# Editing a nanobody against a ribbon-helix-helix protein

The starting design is a nanobody that sits with CDR2 against a helix of its target, a ribbon-helix-helix domain-containing protein from Alphaproteobacteria, while CDR3 reaches toward a strand region. All structures and binding effects here are computed predictions, and none is a laboratory measurement.

Target: MTGTIVKRSIEIAGHRTSISLEDAFWAALKDIAAIEGKTLRALIAEIDSSRGGTNLSSAIRLRVLAHYRHP

Starting nanobody, numbered sequentially: QVQLQQSGGGLVQAGGSLRLSCAASGRDFSSLAMGWFRQAPGKEREFVGGIGSFLGRTTYADSVRGRFTISRDDAKATVYLQMNSLKPEDTAVYYCATRVWSRRGGEDDEELIWGQGTQVTVSS

The two are predicted to dock like this:
């Protein structure tokens, strides 16, 4: 089902962190990582390090939105 | 598994053009983002540019922006690197690459797949 949120675990800087994203956002994030020449883990770590107090899943959605809003 | 077969390349004079091809097999190409990398003698492999699977978005390294163009043909499962206004500094082995993911034990497993490499030599 499009729009179903899926919870995923990932290790960042030695800590397991939970990410809850719809499959479409997860796929878009993978695409962004690939075209930027990065691993998915590296891209998520960058987002995590710069998000401040924002929820990680929300920060990822905003990053995906920013990518596709601007060429 | 995905396999990448490269073609094109060769020797060209400065200011010239070449087109590299990278054909994918073994997986649904339309879902793959594709990247181009290069490695000059004595240097680390560096990112040249990439093309997304969604909306065909492209990204280029600053050193090639405006001179290189990446395109894809999903019907032929092929990505292209059009290289114009070539400089001796562009001399390198060029590689296409993609990432594939599989879920094993509930975790996404990332694998980077490389083409075999194509020599490009730009003479002055």
């Amino acid at each position: 089902m499009t729009g179903t949120i899926v919870k995923r675990s990932i290790e960042i800087a030695g800590h397991r962190t939970s990410i809850s994203l719809e499959d479409a956002f997860w796929a878009a994030l993978k695409d962004i990582a690939a075209i930027e020449g990065k691993t998915l883990r590296a891209l998520i770590a960058e987002i995590d390090s710069s998000r401040g107090g924002t929820n990680l899943s929300s920060a990822i959605r905003l990053r995906v939105l920013a990518h596709y809003r601007h060429p | 598994q995905v396999q990448l077969q490269q073609s094109g390349g060769g020797l060209v004079q400065a200011g010239g053009s070449l087109r590299l091809s990278c054909a994918a097999s073994g997986r649904d190409f339309s879902s793959l983002a594709m990247g181009w990398f290069r490695q000059a003698p004595g240097k680390e492999r560096e990112f040249v540019g990439g093309i997304g699977s969604f909306l065909g978005r492209t990204t280029y390294a600053d050193s090639v922006r405006g001179r290189f163009t990446i395109s894809r043909d999903d019907a032929k499962a092929t990505v292209y690197l059009q290289m114009n206004s070539l400089k001796p500094e562009d001399t390198a082995v060029y590689y296409c690459a993609t990432r594939v993911w599989s879920r094993r034990g509930g975790e996404d497993d990332e694998e980077l797949i490389w083409g075999q490499g194509t020599q490009v030599t730009v003479s002055s």

In CDR2, S53 hydrogen-bonds to the target's D31, and F54 rests on its Y68. Framework F47 covers target residues I35 to G37. In CDR3, W101 lies against the target's K30, while D108 and E107 form salt bridges with its K30 and R16. Each mutant is built on the best design so far, the template, and compared with it.

## R57L + R103Q

For the R57L + R103Q variant, the predicted strength of binding shrinks. CDR2's R57 had hydrogen-bonded to the backbone of the target's H67 and H70, which a leucine side chain cannot do. That loss may outweigh removing CDR3's R103 from near the target's like-charged R8, but the mutant has no reliable pose to check.

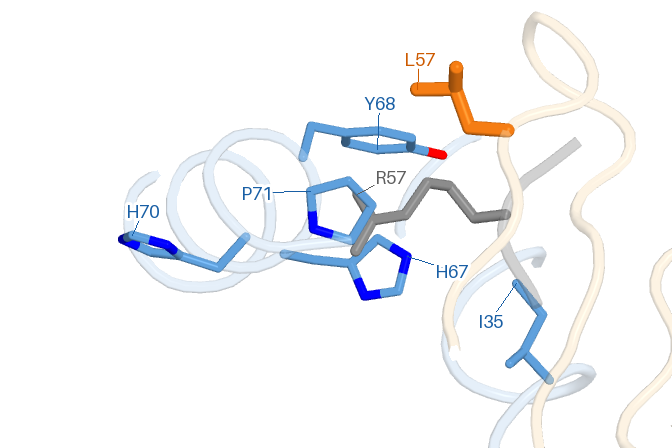
R57L near target H67, Y68 and H70, with the old side chain gray, the new one orange and target residues blue. The close-ups each come from a single predicted structure, whose polar contacts are dashed; the discussion ignores those that don't recur across predictions.

## R57Y + D108W

According to the prediction, R57Y + D108W makes the binder far worse at holding the target. Besides replacing R57, it removes CDR3's D108, which had a hydrogen bond to the target's W26 and the salt bridge to K30. Aromatic rings may be poor substitutes here, though the placement is too uncertain to tell.

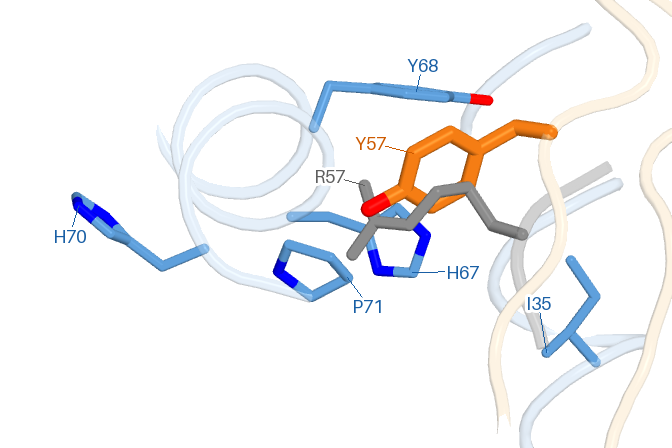
R57Y with target H67, Y68, H70 and P71.

## G52M + R57E

Judged against the template, G52M + R57E confers greatly diminished predicted binding. CDR2's G52 only grazed the target's D31 and I35. Methionine adds bulk there, while glutamate cannot donate R57's hydrogen bonds. No dependable pose emerges, and either edit could be responsible.

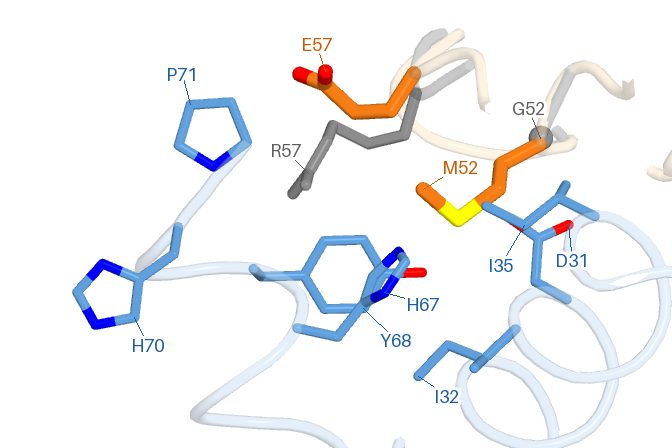
G52M + R57E laid onto the earlier pose, with target D31, I35, H67 and H70.

## G50Q + R99K

Basically, G50Q + R99K pushes predicted binding sharply downward. CDR2's G50 lay just within reach of the target's I35, and CDR3's R99 hydrogen-bonded to the backbone of its K38. Glutamine may crowd the site, or lysine may miss that bond, but the model cannot place the mutant with confidence.

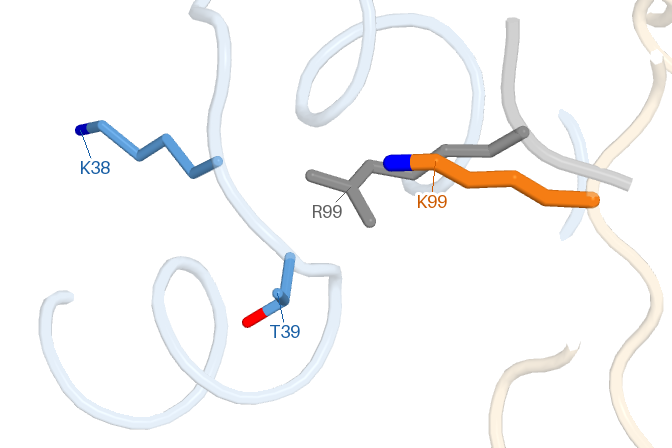
R99K beside target K38 and T39.

## L32N + T59N

Provided L32N + T59N is present, the binder's hold on the target is expected to tighten. CDR2's T59 hardly reached the target's I35, whereas N59 lies against it and hydrogen-bonds to its backbone. This is the likelier source of the gain, since CDR1 position 32 makes no steady contact either way. Elsewhere, R103 leaves the target's R8, and D108 loses its bonds to W26 and K30. Both edits enter the template.

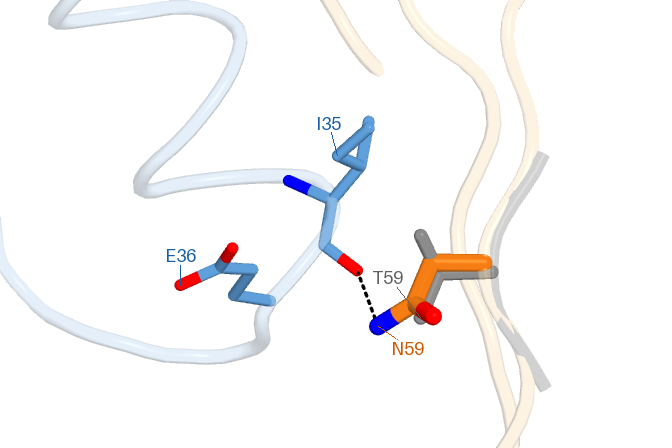
T59N beside target I35 and E36.

## F54L + E107H

For the F54L + E107H variant, the predicted strength of binding persists. L54 keeps phenylalanine's backbone hydrogen bond to the target's D31 and its contact with Y68, and also meets A28. Histidine gives up E107's salt bridge, which in this template is to the target's R41. The changes may offset each other, and neither is kept.

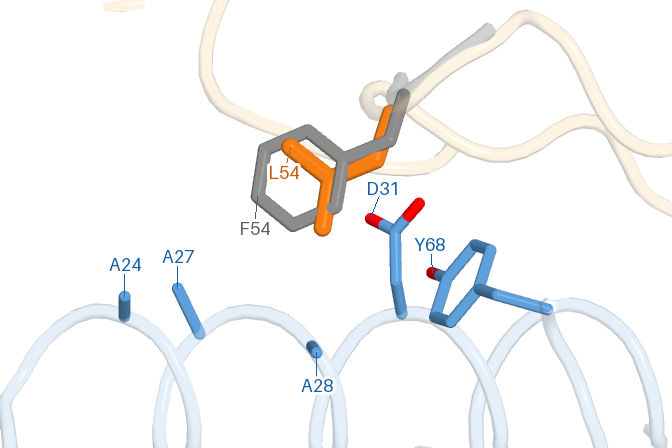
F54L with target A28, D31 and Y68.

## G52L + S53N

According to the prediction, G52L + S53N makes the binder worse at holding the target. L52 settles against the target's D31 and I35, but N53 loses serine's hydrogen bonds to D31, and F54 lets go of both D31 and Y68. D108 regains its earlier bonds, apparently too little to offset the disturbance of CDR2.

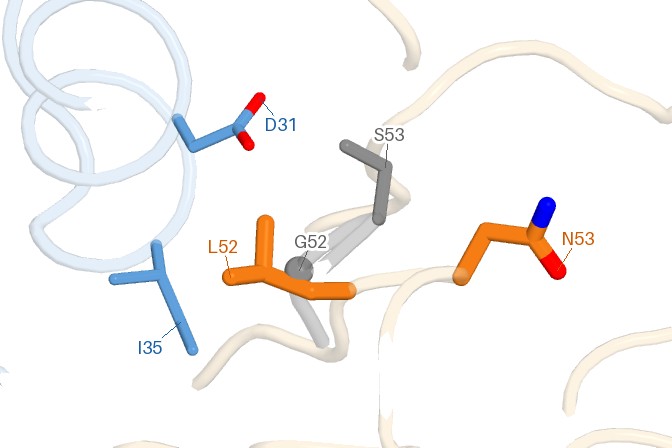
G52L + S53N beside target D31 and I35.

## R57G + R99Y

Judged against the template, R57G + R99Y confers improved predicted binding, and the pose shifts. Glycine gives up R57's bonds to the target's H67 and H70. Y99 trades arginine's hydrogen bond for packing against the target's K38 and T39. F54 moves from Y68 toward the target's M1 and A24, and the L55 backbone now bonds to D31.

Glycine's flexibility may let CDR2 reseat while the tyrosine ring covers the target loop, although the two effects cannot be separated. Both edits are carried forward.

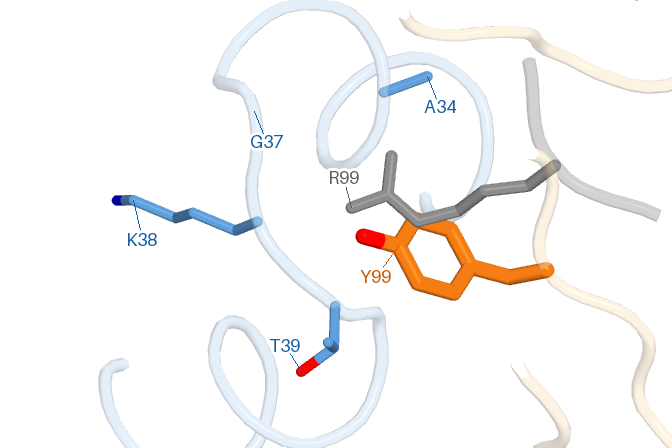
R99Y with target A34, G37, K38 and T39.

## F54P + E110P

Basically, F54P + E110P pushes predicted binding downward. F54 had covered the target's A24, A27 and A28, and CDR3's E110 had hydrogen-bonded to the backbone of its L40 and R41. Neither proline keeps a steady contact, and the backbone bonds from binder residues 54 to 56 to D31 all vanish. Proline lacks an amide hydrogen and restricts the backbone, which probably suits this CDR2 stretch poorly.

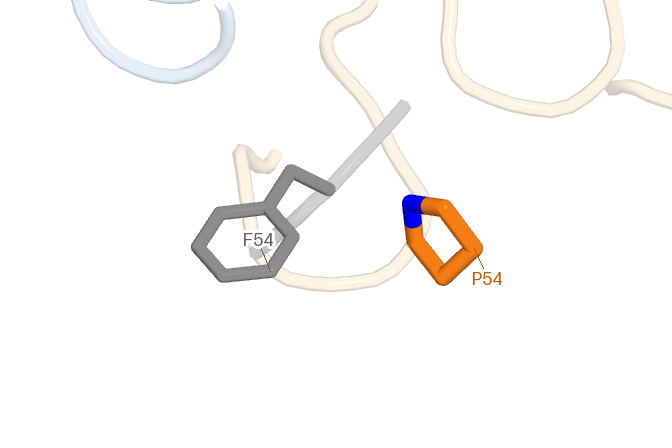
F54P, with the old binder laid onto the new pose and no target residue close enough to draw.

## I51L + G57A

Provided I51L + G57A is present, the binder's hold is expected to loosen. Both CDR2 positions only brush the target's I35, before and after. However, G56 loses its backbone bond to the target's D31, and D109 its salt bridge to R41, while D108 gains a backbone bond to S9. The effect looks indirect, perhaps a change in loop shape.

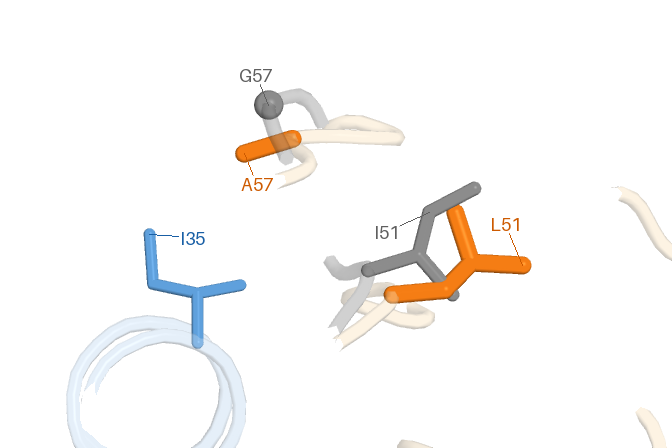
I51L + G57A near target I35.

## G52S + G56A

For the G52S + G56A variant, the predicted strength of binding shrinks drastically. Both glycines sat by the target's D31, with G56 bonding to it through the backbone. Glycine permits turns that other residues resist, so the loop may be strained, but no trustworthy pose is available to show it.

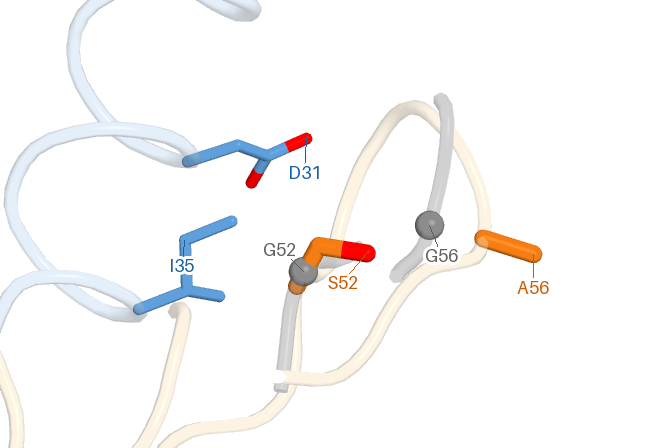
G52S + G56A with target D31 and I35.

## G52F + E110Y

According to the prediction, G52F + E110Y makes the binder no better or worse at holding the target. The pose is different. Where glycine made little contact, F52 spans the target's D31, I32, I35, H67 and Y68. Position 110 leaves L40 and R41 for the target's A34 and K38. Bulk at 52 can thus be accommodated in another arrangement, but the template stays.

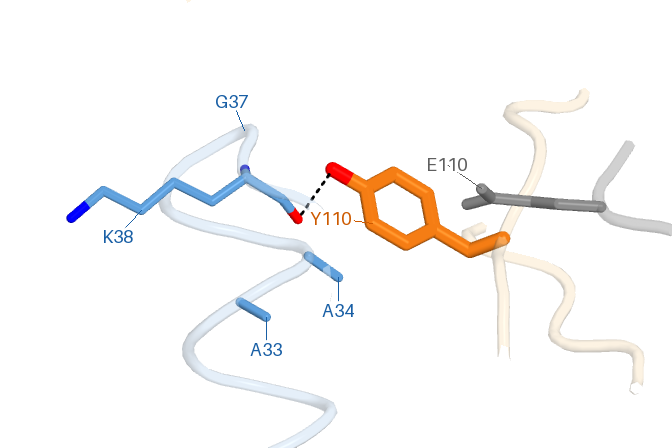
E110Y with target A34 and K38, the old binder laid onto the new pose.

## G50Y + E110T

Judged against the template, G50Y + E110T confers much weaker predicted binding, with no convincing pose. Threonine is probably too short for E110's bonds to the target's L40 and R41. Tyrosine adds a large ring where G50 skimmed the target's A34 and I35, and as with G50Q, crowding is plausible.

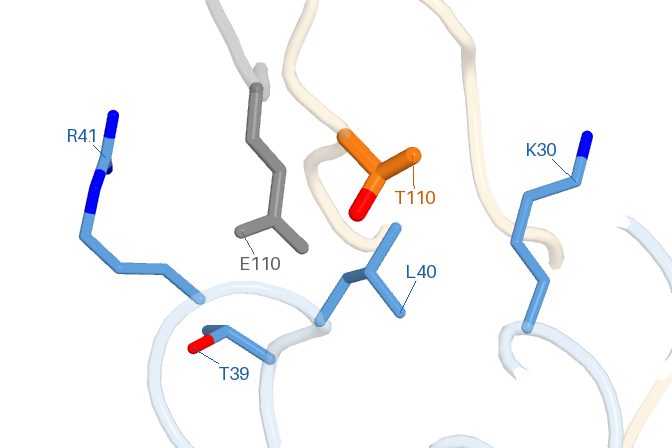
E110T with target T39, L40 and R41.

## F54L + G57L

Basically, F54L + G57L pushes predicted binding downward. L57 reaches the target's Y68 and P71, but L54 loses the ring's contacts with M1 and A24. L55 and G56 also lose their backbone bonds to D31, which may matter more than the added nonpolar contact.

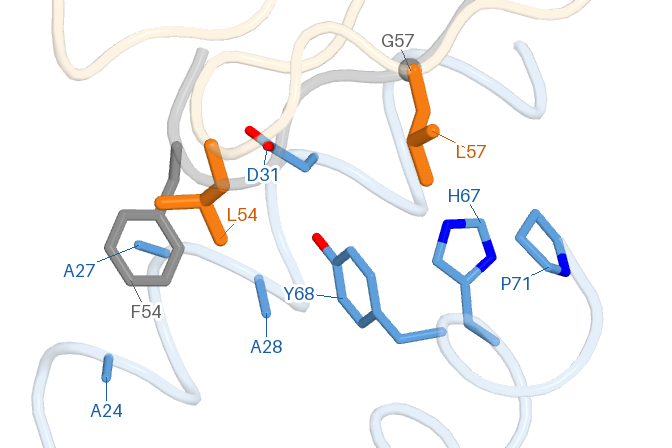
F54L + G57L with target A24, A28, D31, Y68 and P71.

## L55I + E110S

Provided L55I + E110S is present, the binder's hold is predicted to tighten. In CDR2, I55 keeps leucine's backbone bond to the target's D31 and its contact with Y68. S110 drops glutamate's hydrogen bonds and only just reaches the target's L40. The edited residues do not explain the gain directly, but the binder's A33, Y99 and W101 now close around the target's K30, suggesting better seating. This becomes the template.

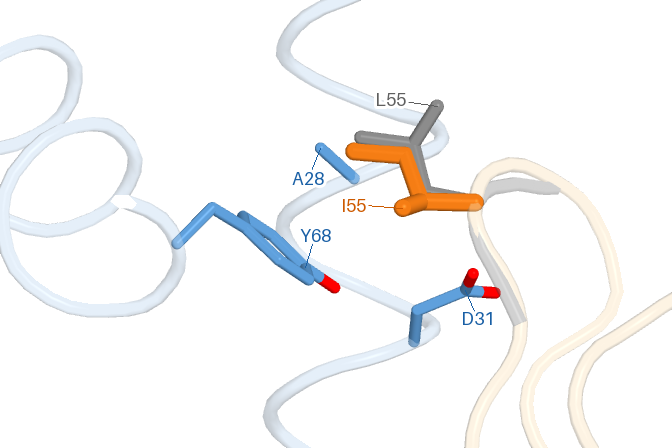
L55I with target A28, D31 and Y68.

## A33R + F54L

For the A33R + F54L variant, the predicted strength of binding shrinks steeply. CDR1's A33 had rested on the target's K30. Arginine gains a salt bridge to D31 but brings positive charge next to that lysine. L54 loses all steady contact, and Y99 leaves the target's K30 and L40. Repulsion and lost packing may both contribute.

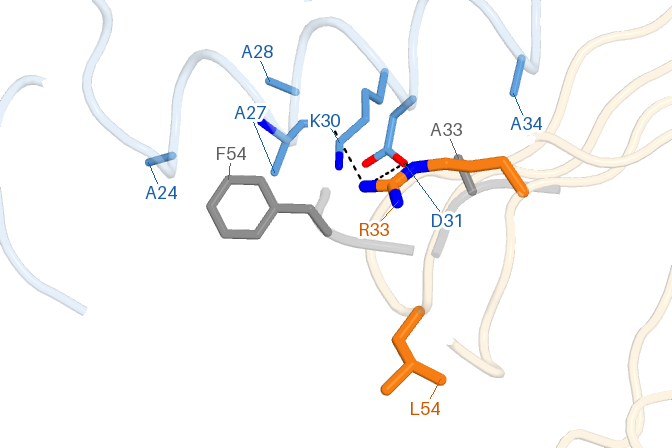
A33R + F54L with target A27, K30 and D31.

## G52N + E107R

According to the prediction, G52N + E107R makes the binder much worse at holding the target. E107 pairs with the target's R16 in this template, so arginine could turn attraction into repulsion. Asparagine also adds a side chain by the target's D31 and I35. The pose is too uncertain to divide the blame.

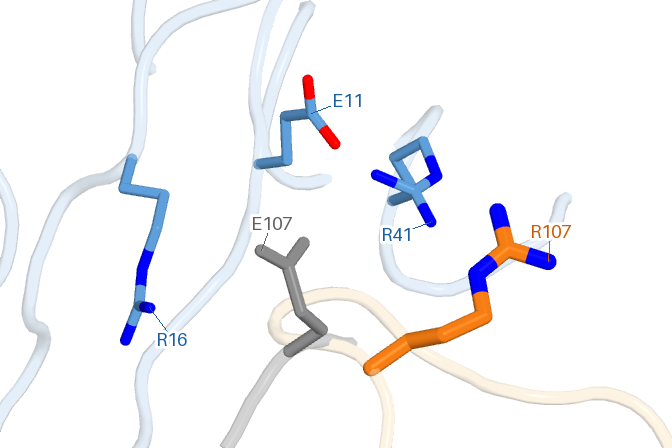
E107R laid onto the earlier pose, with target E11, R16 and R41.

## F54L + L112V

Judged against the template, F54L + L112V confers diminished predicted binding. L54 loses the target's A24 and A27, and CDR3's shorter V112 largely withdraws from T39. G56 also loses its bond to the target's D31, and W101 leaves K30. Both smaller side chains seem to cover their patches less well.

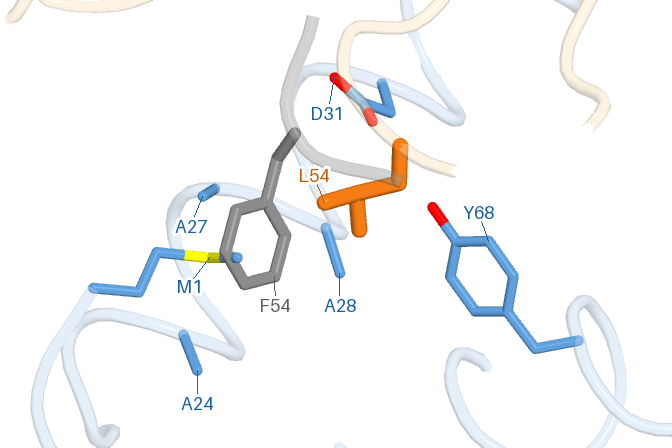
F54L with target M1, A24, A27, A28 and D31.

## The resulting design

The best design is the L55I + E110S mutant, which carries L32N + L55I + R57G + T59N + R99Y + E110S in all. It is predicted to bind far better than the start, with moderate confidence in its interface.

Final sequence: QVQLQQSGGGLVQAGGSLRLSCAASGRDFSSNAMGWFRQAPGKEREFVGGIGSFIGGTNYADSVRGRFTISRDDAKATVYLQMNSLKPEDTAVYYCATYVWSRRGGEDDSELIWGQGTQVTVSS

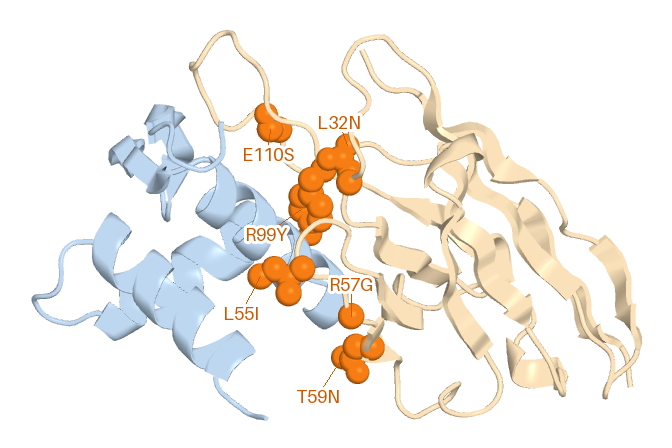
The final complex, with the target pale blue, the binder pale orange and side chains that differ from the start as orange spheres.

## What this target wants

The predictions favor a CDR2 whose backbone, from 53 to 56, hydrogen-bonds to the target's D31. Around it they favor phenylalanine at 54 over the target's A24, A27 and A28, isoleucine at 55 against Y68, and asparagine at 59 bonding to the I35 backbone. Aromatic Y99 and W101, with a small residue at binder position 33, enclose the target's K30. L112 covers its T39, and acidic E107 and E111 meet its R16 and R41.

They favor keeping glycine at binder positions 50 and 56, and at 57 once Y99 is present. Glycine is also the safest choice at 52, where only a phenylalanine mutant breaks even, in another pose. Proline at 54, leucine there in the later pose, and arginine at 33 or 107 all accompany predicted losses. Because every edit comes paired with another, these single-position preferences remain inferences.